# Shaping a minibinder for FliT, from L19→I onward

How does a small protein hold on to a surface where oily and charged side chains lie side by side? It has to cover the hydrophobic groups while leaving the charged ones either a partner or access to water. That is the problem posed by this largely helical site on the flagellar protein FliT from Seleniivibrio, and the binder facing it is an 85-residue minibinder.

Target sequence: MITVSNILIRKQSCMSQSDFDVLFKQSYEAAKDLITREFDDSFLEKYQNYSFYIDQLVEFLDSVPEKSEHIISQTKNLLAEHKKVLNRLENEKTEIGKKISDKICNEHIRQKYTAKSIQSALLNKKI

Starting binder: MLRRIIRTKKDRKVFLKFLAFFEVGSLSDEELLEVFDEESIEILERIKRALAENSEGSPFLRRQVRKLKVFLDFYRRRLARRASS

Predicted complex (target, then binder):
């Protein structure tokens, strides 16, 4: 029986240019949805899906030594939308918790980490 | 899906709160202890274990486990500091 194992192996080797366009479209549309969606169970499921698309996109970008102008331009557009998703989450934090007497500098390390992964993938380009 | 791993609506609501606070924001001692009571922390510990058990082949899940570990270690330190003061 050809199994889940064979499917997983095939997924690990997904590397075509048309795959970028699909991953980009999925990521971009998912980001736009997250910006406006209700902050409930549906947001969590959509955020997981979004994160999964971003992970695949980053993996693709890391696997390609030369990135076309198209890929670079679209990835920059996605990064801008990702920052809006993060701003949306910041607004939800503010709405939930208001009592602030100190600043704790566990600061946006996680925001920067996700954005840094995308930026690092962009920097991995050939001459 | 996360629904299979974080099985109850209550647990998922606590995880959403964690996502909003840890993924993108800063925390103060007052926010930490006011927003997350002991029940919430027990839920997040349970979530961390469940995610870890299912994290094979999932960078997303491994990241959530790492974030939860950092958060819970930080919470325990702040709680211990308050108890000693």

Every structure and every change in binding described here is a computer prediction, with no measurement behind it.

At the outset, the binder's first helix and the loop after it run from D41 and L44 on the target, past Y47, to L89, K93 and I96. The binder's fourth helix meets the target around Q48, S51 and D55. In each round, a script mutates the working design, meaning the best binder so far, and the variant is compared with it.

## Round 1: L19→I

L19, in the binder's first helix, rests against the target's Y47. Modeling suggests that, upon L19→I, the binder gains affinity for the target.

I19 keeps that contact and also reaches the target's L89, although the binder's L2 loses a backbone hydrogen bond to Q48 and its E23 loses packing against Y47. Isoleucine is as hydrophobic as leucine but branches closer to the backbone, a shape that may fit this spot better. L19→I joins the working design.

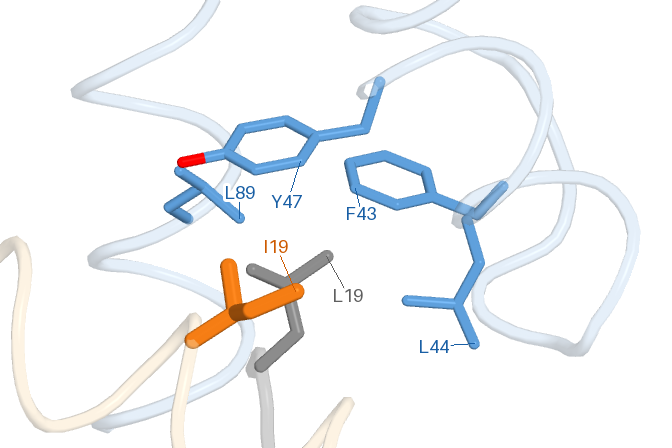
L19→I beside the target's F43, L44, Y47 and L89, with the old side chain gray, the new one orange and target residues blue. These views use one predicted model apiece and draw its polar contacts as dashes; the text counts only contacts that most of the models share.

## Round 2: E34→P

E34, in the binder's second helix, lies against the target's I100 and I104. The E34→P variant's predicted affinity stays about level with the working design's.

Proline only grazes the two isoleucines. Elsewhere, the binder's E23 regains its packing against Y47, and its E31 forms a salt bridge with the target's K93. These gains may offset the looser contact. The mutation is not kept.

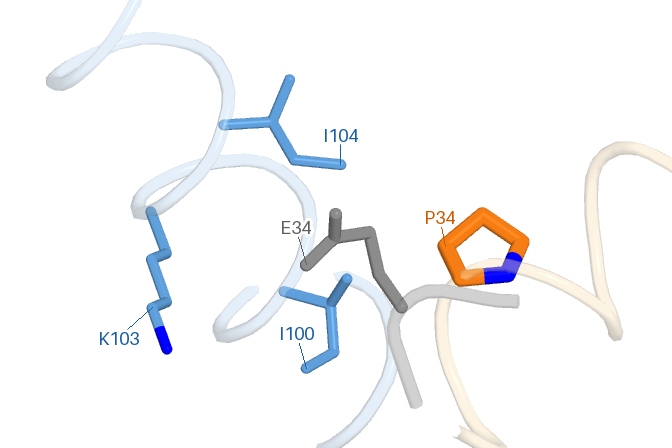
E34→P near the target's I100, K103 and I104.

## Round 3: K67→H

K67, in the binder's fourth helix, just brushes the target's Y47. Relative to the working design, K67→H makes the predicted interaction weaker.

Histidine finds no lasting partner, and the binder shifts on the target. Its A20 loses contact with K93, and its R63 loses a hydrogen bond to S51. The cost may come from this repositioning more than from the faint contact lysine made. K67 stays.

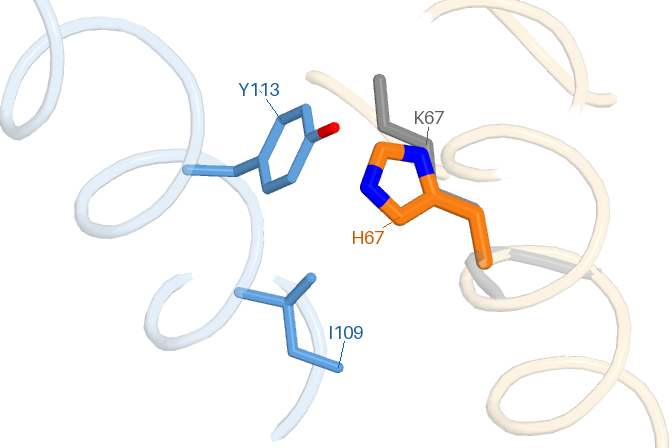
K67→H near the target's I109 and Y113, with the old binder laid onto the new pose.

## Round 4: V24→K

V24 sits in the loop after the binder's first helix, nestled among the target's L89, E90 and K93. With V24→K, the binder is expected to bind far more weakly than the working design.

The model can no longer place it reliably, so there are no new contacts to read. Lysine might seem a good partner for E90, but it probably brings too long a side chain, and a positive charge, to a spot flanked by L89 and K93. V24 remains.

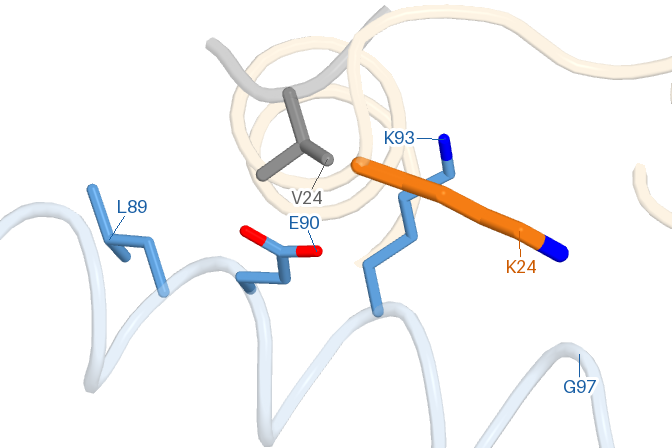
V24→K overlaid on the earlier pose, among the target's L89, E90, K93 and G97.

## Round 5: K13→Q + S58→N

Neither K13, in the binder's first helix, nor S58, in a loop, has a steady contact with the target. Modeling suggests that, upon K13→Q + S58→N, the binder loses much of its affinity.

No dependable complex emerges. The contacts do not explain this, and neither mutation can be singled out. Both are dropped.

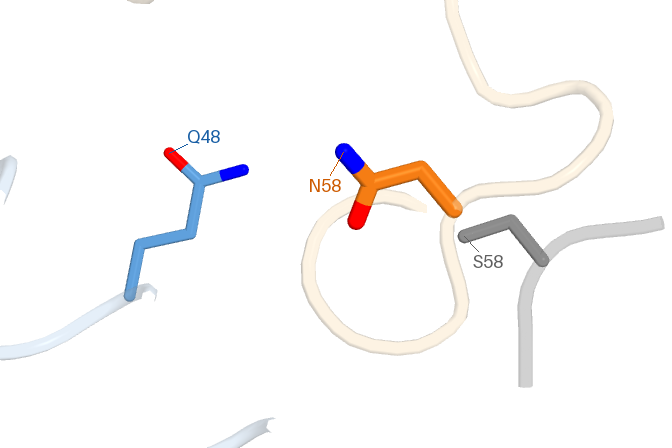
S58→N near the target's Q48.

## Round 6: S40→D

S40, in the binder's third helix, makes no lasting contact with the target. The S40→D variant's predicted affinity is roughly level with the working design's.

Aspartate also stays clear of the target, but the pose moves. The binder's L2 recovers its backbone hydrogen bond to Q48, while its E34, F60 and R63 lose contacts with the target's I100, Y47 and S51, respectively. The contacts rearrange with no evident net benefit, and the working design is unchanged.

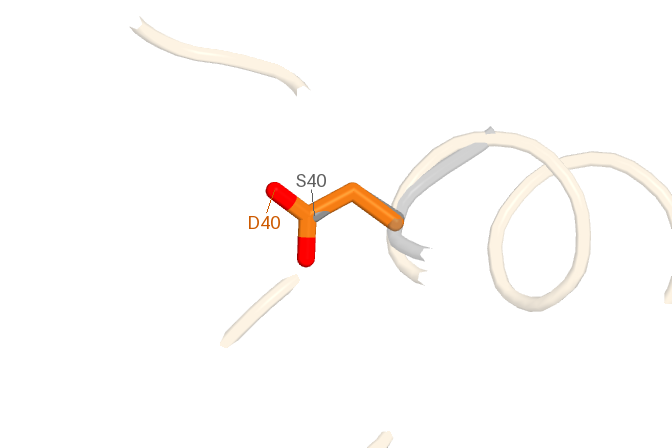
S40→D, with the old binder laid onto the new pose and no target residue close enough to draw.

## Round 7: A20→E

A20, in the binder's first helix, tucks against the target's F39 and K93. Relative to the working design, A20→E makes the predicted interaction much weaker.

The variant has no trustworthy pose. Although K93 offers an opposite charge, glutamate probably needs more room than alanine's methyl group, and pressing a carboxylate against F39 would deprive it of water. A20 is retained.

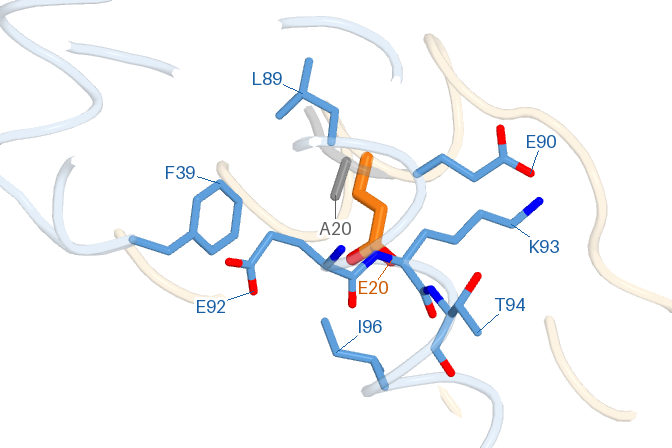
A20→E overlaid on the earlier pose, with nearby target residues including F39, K93 and I96.

## Round 8: F15→I + L16→F

In the binder's first helix, F15 touches the target's L44, while L16 fits among F39, D40, F43 and L44. Carrying F15→I + L16→F, the binder is predicted to bind far more weakly than the working design.

Its placement becomes uncertain. Both replacements are hydrophobic, so shape is the likelier problem: isoleucine may leave a gap, or phenylalanine may crowd its neighbors. The pair cannot tell us which, and it is discarded.

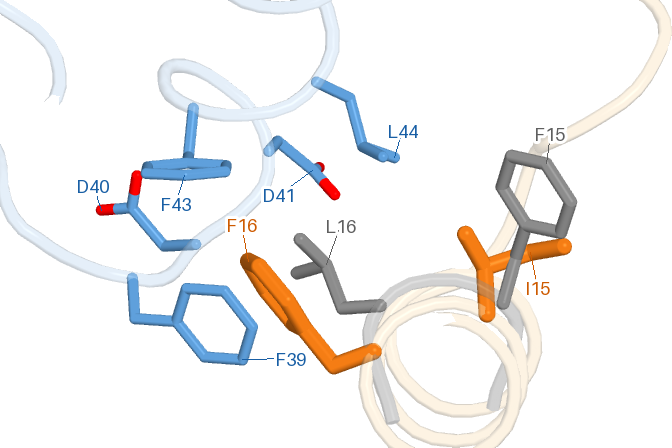
F15→I + L16→F overlaid on the earlier pose, beside the target's F39, D40, F43 and L44.

## Round 9: F21→E

F21, also in the binder's first helix, lies against the target's K93 and I96. Modeling suggests that, upon F21→E, affinity falls sharply.

No reliable binding arrangement is found. An aromatic ring can cover both isoleucine and the hydrocarbon stem of lysine, and a possible salt bridge to K93 seems a poor substitute. F21 stays.

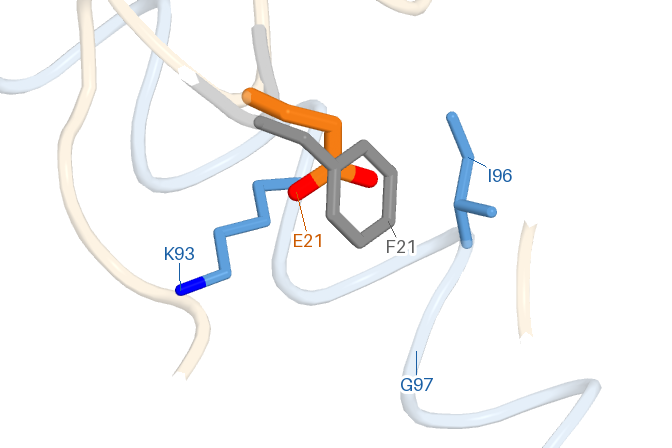
F21→E overlaid on the earlier pose, next to the target's K93, I96 and G97.

## Round 10: F21→Y

F21→Y adds a hydroxyl to the same binder ring that covers the target's K93 and I96. The variant's predicted affinity sinks below the working design's.

Tyrosine still touches both residues, so the contacts alone do not account for the loss. Together with the larger drop for glutamate, it suggests that this spot prefers a wholly nonpolar side chain. The mutation is set aside.

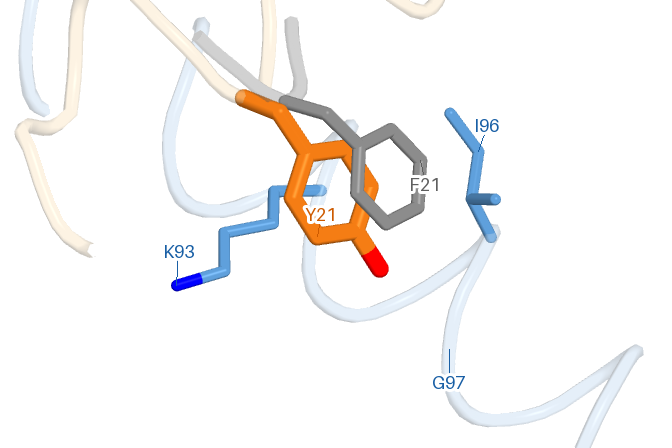
F21→Y next to the target's K93, I96 and G97.

## Round 11: L16→W + G25→D

The binder's L16 occupies the patch formed by the target's F39, D40, F43 and L44, and its loop residue G25 skims K93. Relative to the working design, L16→W + G25→D makes the computed interaction far weaker.

The model settles on no clear pose. Tryptophan may be too bulky, or the loop may need glycine's backbone freedom. With the causes entangled, neither mutation goes forward.

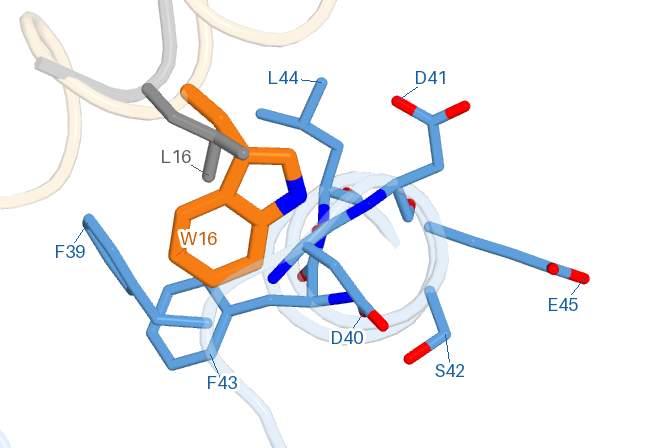
L16→W overlaid on the earlier pose, with nearby target residues including F39, D40, F43 and L44.

## Round 12: L16→A

L16→A trims the binder side chain that meets the target's F39, D40, F43 and L44 down to a methyl group. This binder is expected to bind much more weakly than the working design.

It too lacks a credible pose, and this time position 16 is the only change. Alanine probably leaves the hydrophobic patch unfilled. Leucine's size and shape may be a close match, which would also fit the results with larger rings, though those had companion mutations. L16 is kept.

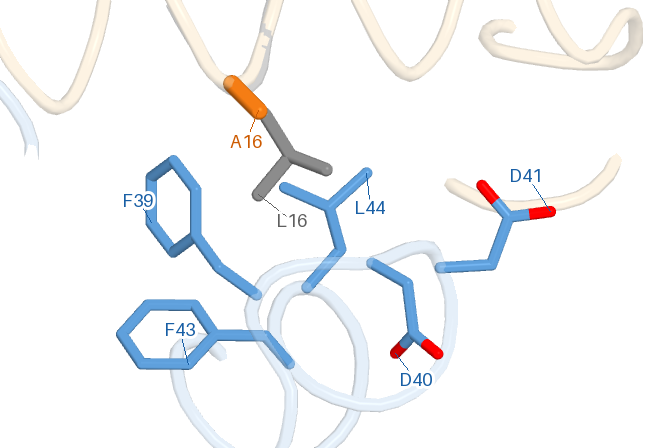
L16→A overlaid on the earlier pose, beside the target's F39, D40, F43 and L44.

## Round 13: L2→R + L61→M

L2, near the binder's N-terminus, leans on the target's L44 and Q48, whereas L61, in the fourth helix, has no steady target contact. Modeling suggests that, upon L2→R + L61→M, the binder loses a great deal of affinity.

The complex cannot be modeled with confidence. Putting a charge beside the target's L44 is a plausible cause, but methionine's part cannot be separated out. Both mutations are left behind.

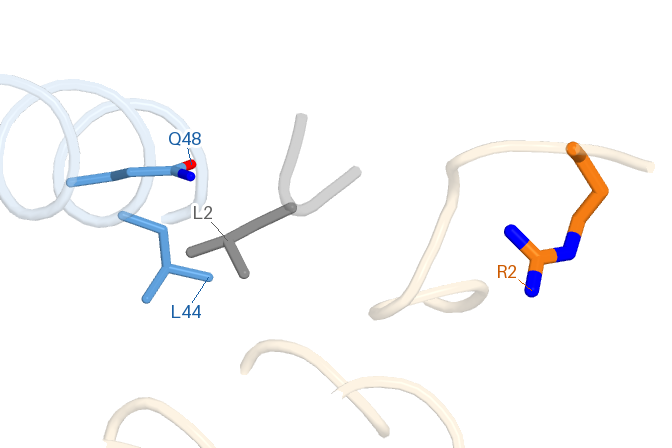
L2→R overlaid on the earlier pose, near the target's L44 and Q48.

## Round 14: R12→E

R12, in the binder's first helix, forms a salt bridge with the target's D41 and lies against L44. The R12→E variant's predicted affinity drops far below the working design's.

No convincing pose remains. Reversing the charge probably turns attraction to D41 into repulsion, in a stretch of the target that also carries the acidic D40 and E45. R12 stays.

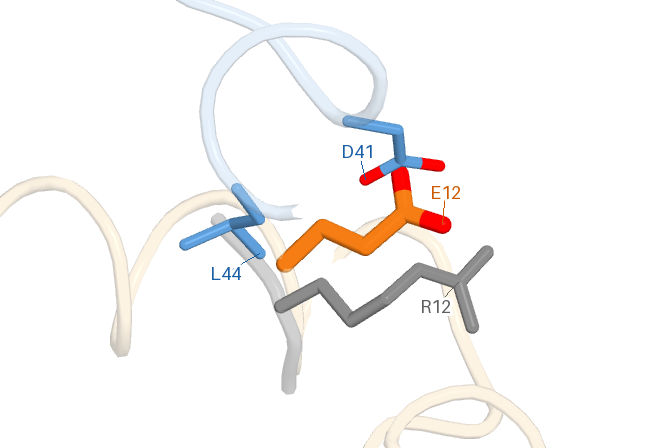
R12→E overlaid on the earlier pose, beside the target's D41 and L44.

## Round 15: F21→D

F21→D puts a short acidic side chain in place of the binder ring that rests on the target's K93 and I96. Relative to the working design, it makes the predicted interaction much weaker.

As with glutamate, the binder's position is left unresolved. The replacements at this site tell a consistent story: a polar group on the ring appears costly, and exchanging the ring for a charge far more so. F21 remains.

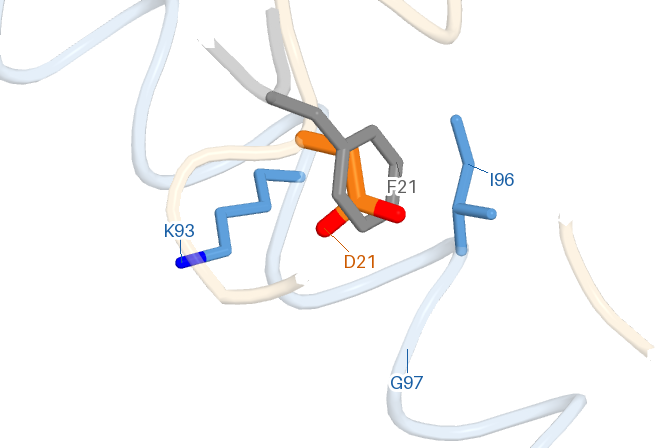
F21→D overlaid on the earlier pose, next to the target's K93, I96 and G97.

## Round 16: L27→N + L61→F

The binder's loop residue L27 touches the target's K93, while its L61 has no lasting partner on the target. With L27→N + L61→F, the binder is predicted to bind far more strongly than the working design.

N27 hydrogen-bonds to K93, and F61 reaches the target's Q48. The binder's E23 regains packing against Y47, its V24 trades contact with K93 for L86, and its E34 lets go of I100. Asparagine may suit lysine's polar tip better than leucine does, and the larger ring may close a gap at Q48. Neither is tested alone, so the credit belongs to the pair, and both enter the working design.

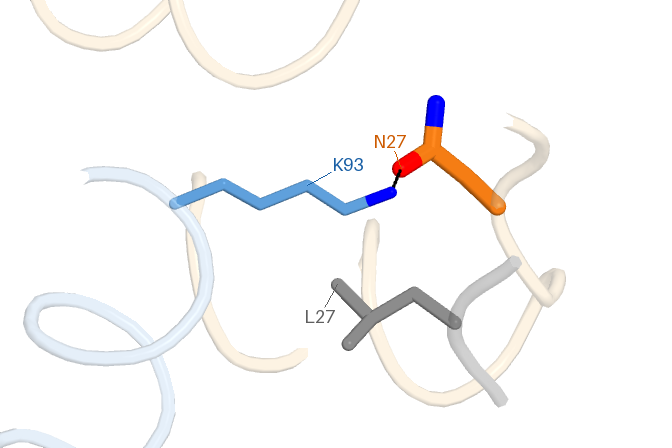
L27→N beside the target's K93, with the old binder laid onto the new pose.

## Round 17: R3→A + E34→V

The binder's R3, in the N-terminal loop, lightly touches the target's D41 and E45, and its E34 now rests against I104. Modeling suggests that, upon R3→A + E34→V, the binder retains about the same affinity.

A3 makes a backbone hydrogen bond to the target's E45, while V34 only brushes I100 and I104. Both positions seem tolerant, although opposing effects could be canceling. The pair is not adopted.

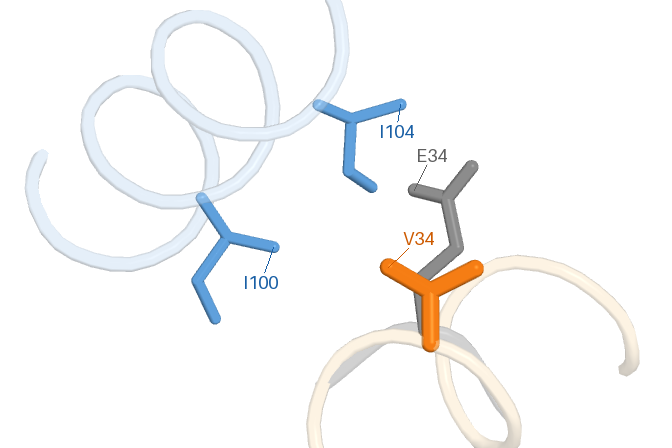
E34→V near the target's I100 and I104.

## The design with L19→I + L27→N + L61→F

The best design overall carries these three mutations. It is predicted to bind far more strongly than the starting binder, with a confidently modeled interface.

Final binder: MLRRIIRTKKDRKVFLKFIAFFEVGSNSDEELLEVFDEESIEILERIKRALAENSEGSPFFRRQVRKLKVFLDFYRRRLARRASS

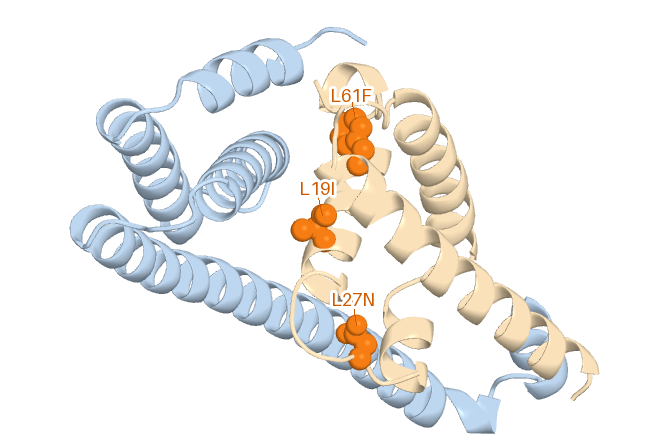
The whole final complex, with the target pale blue, the binder pale orange and the side chains that differ from the start shown as orange spheres.

## What this FliT site asks of a binder

The predictions favor a closely fitted hydrophobic face on the binder's first helix and the following loop. That means leucine at 16 against the target's F39 and L44, isoleucine at 19 against Y47, a small alanine at 20 beside F39, phenylalanine at 21 over K93 and I96, and valine at 24 by L86 and L89. The binder's L2 and F15 also cover L44, though they were only changed in pairs.

Around that face, the models favor matched polar partners, most clearly a positive charge at binder position 12 for the target's D41. They also favor asparagine at 27, bonding to K93, together with phenylalanine at 61, against Q48. The binder's E23 and R63 pair with the target's Y47 and D55, but neither was varied. Binder positions 34 and 40 appear more forgiving.

The predictions argue against putting charges at binder positions 20, 21 or 24, even with an opposite charge nearby on the target. They also disfavor shrinking L16, adding a hydroxyl to F21 and reversing the charge of R12. Residues with little or no target contact deserve care too, since K67→H and K13→Q + S58→N both lower the predicted affinity.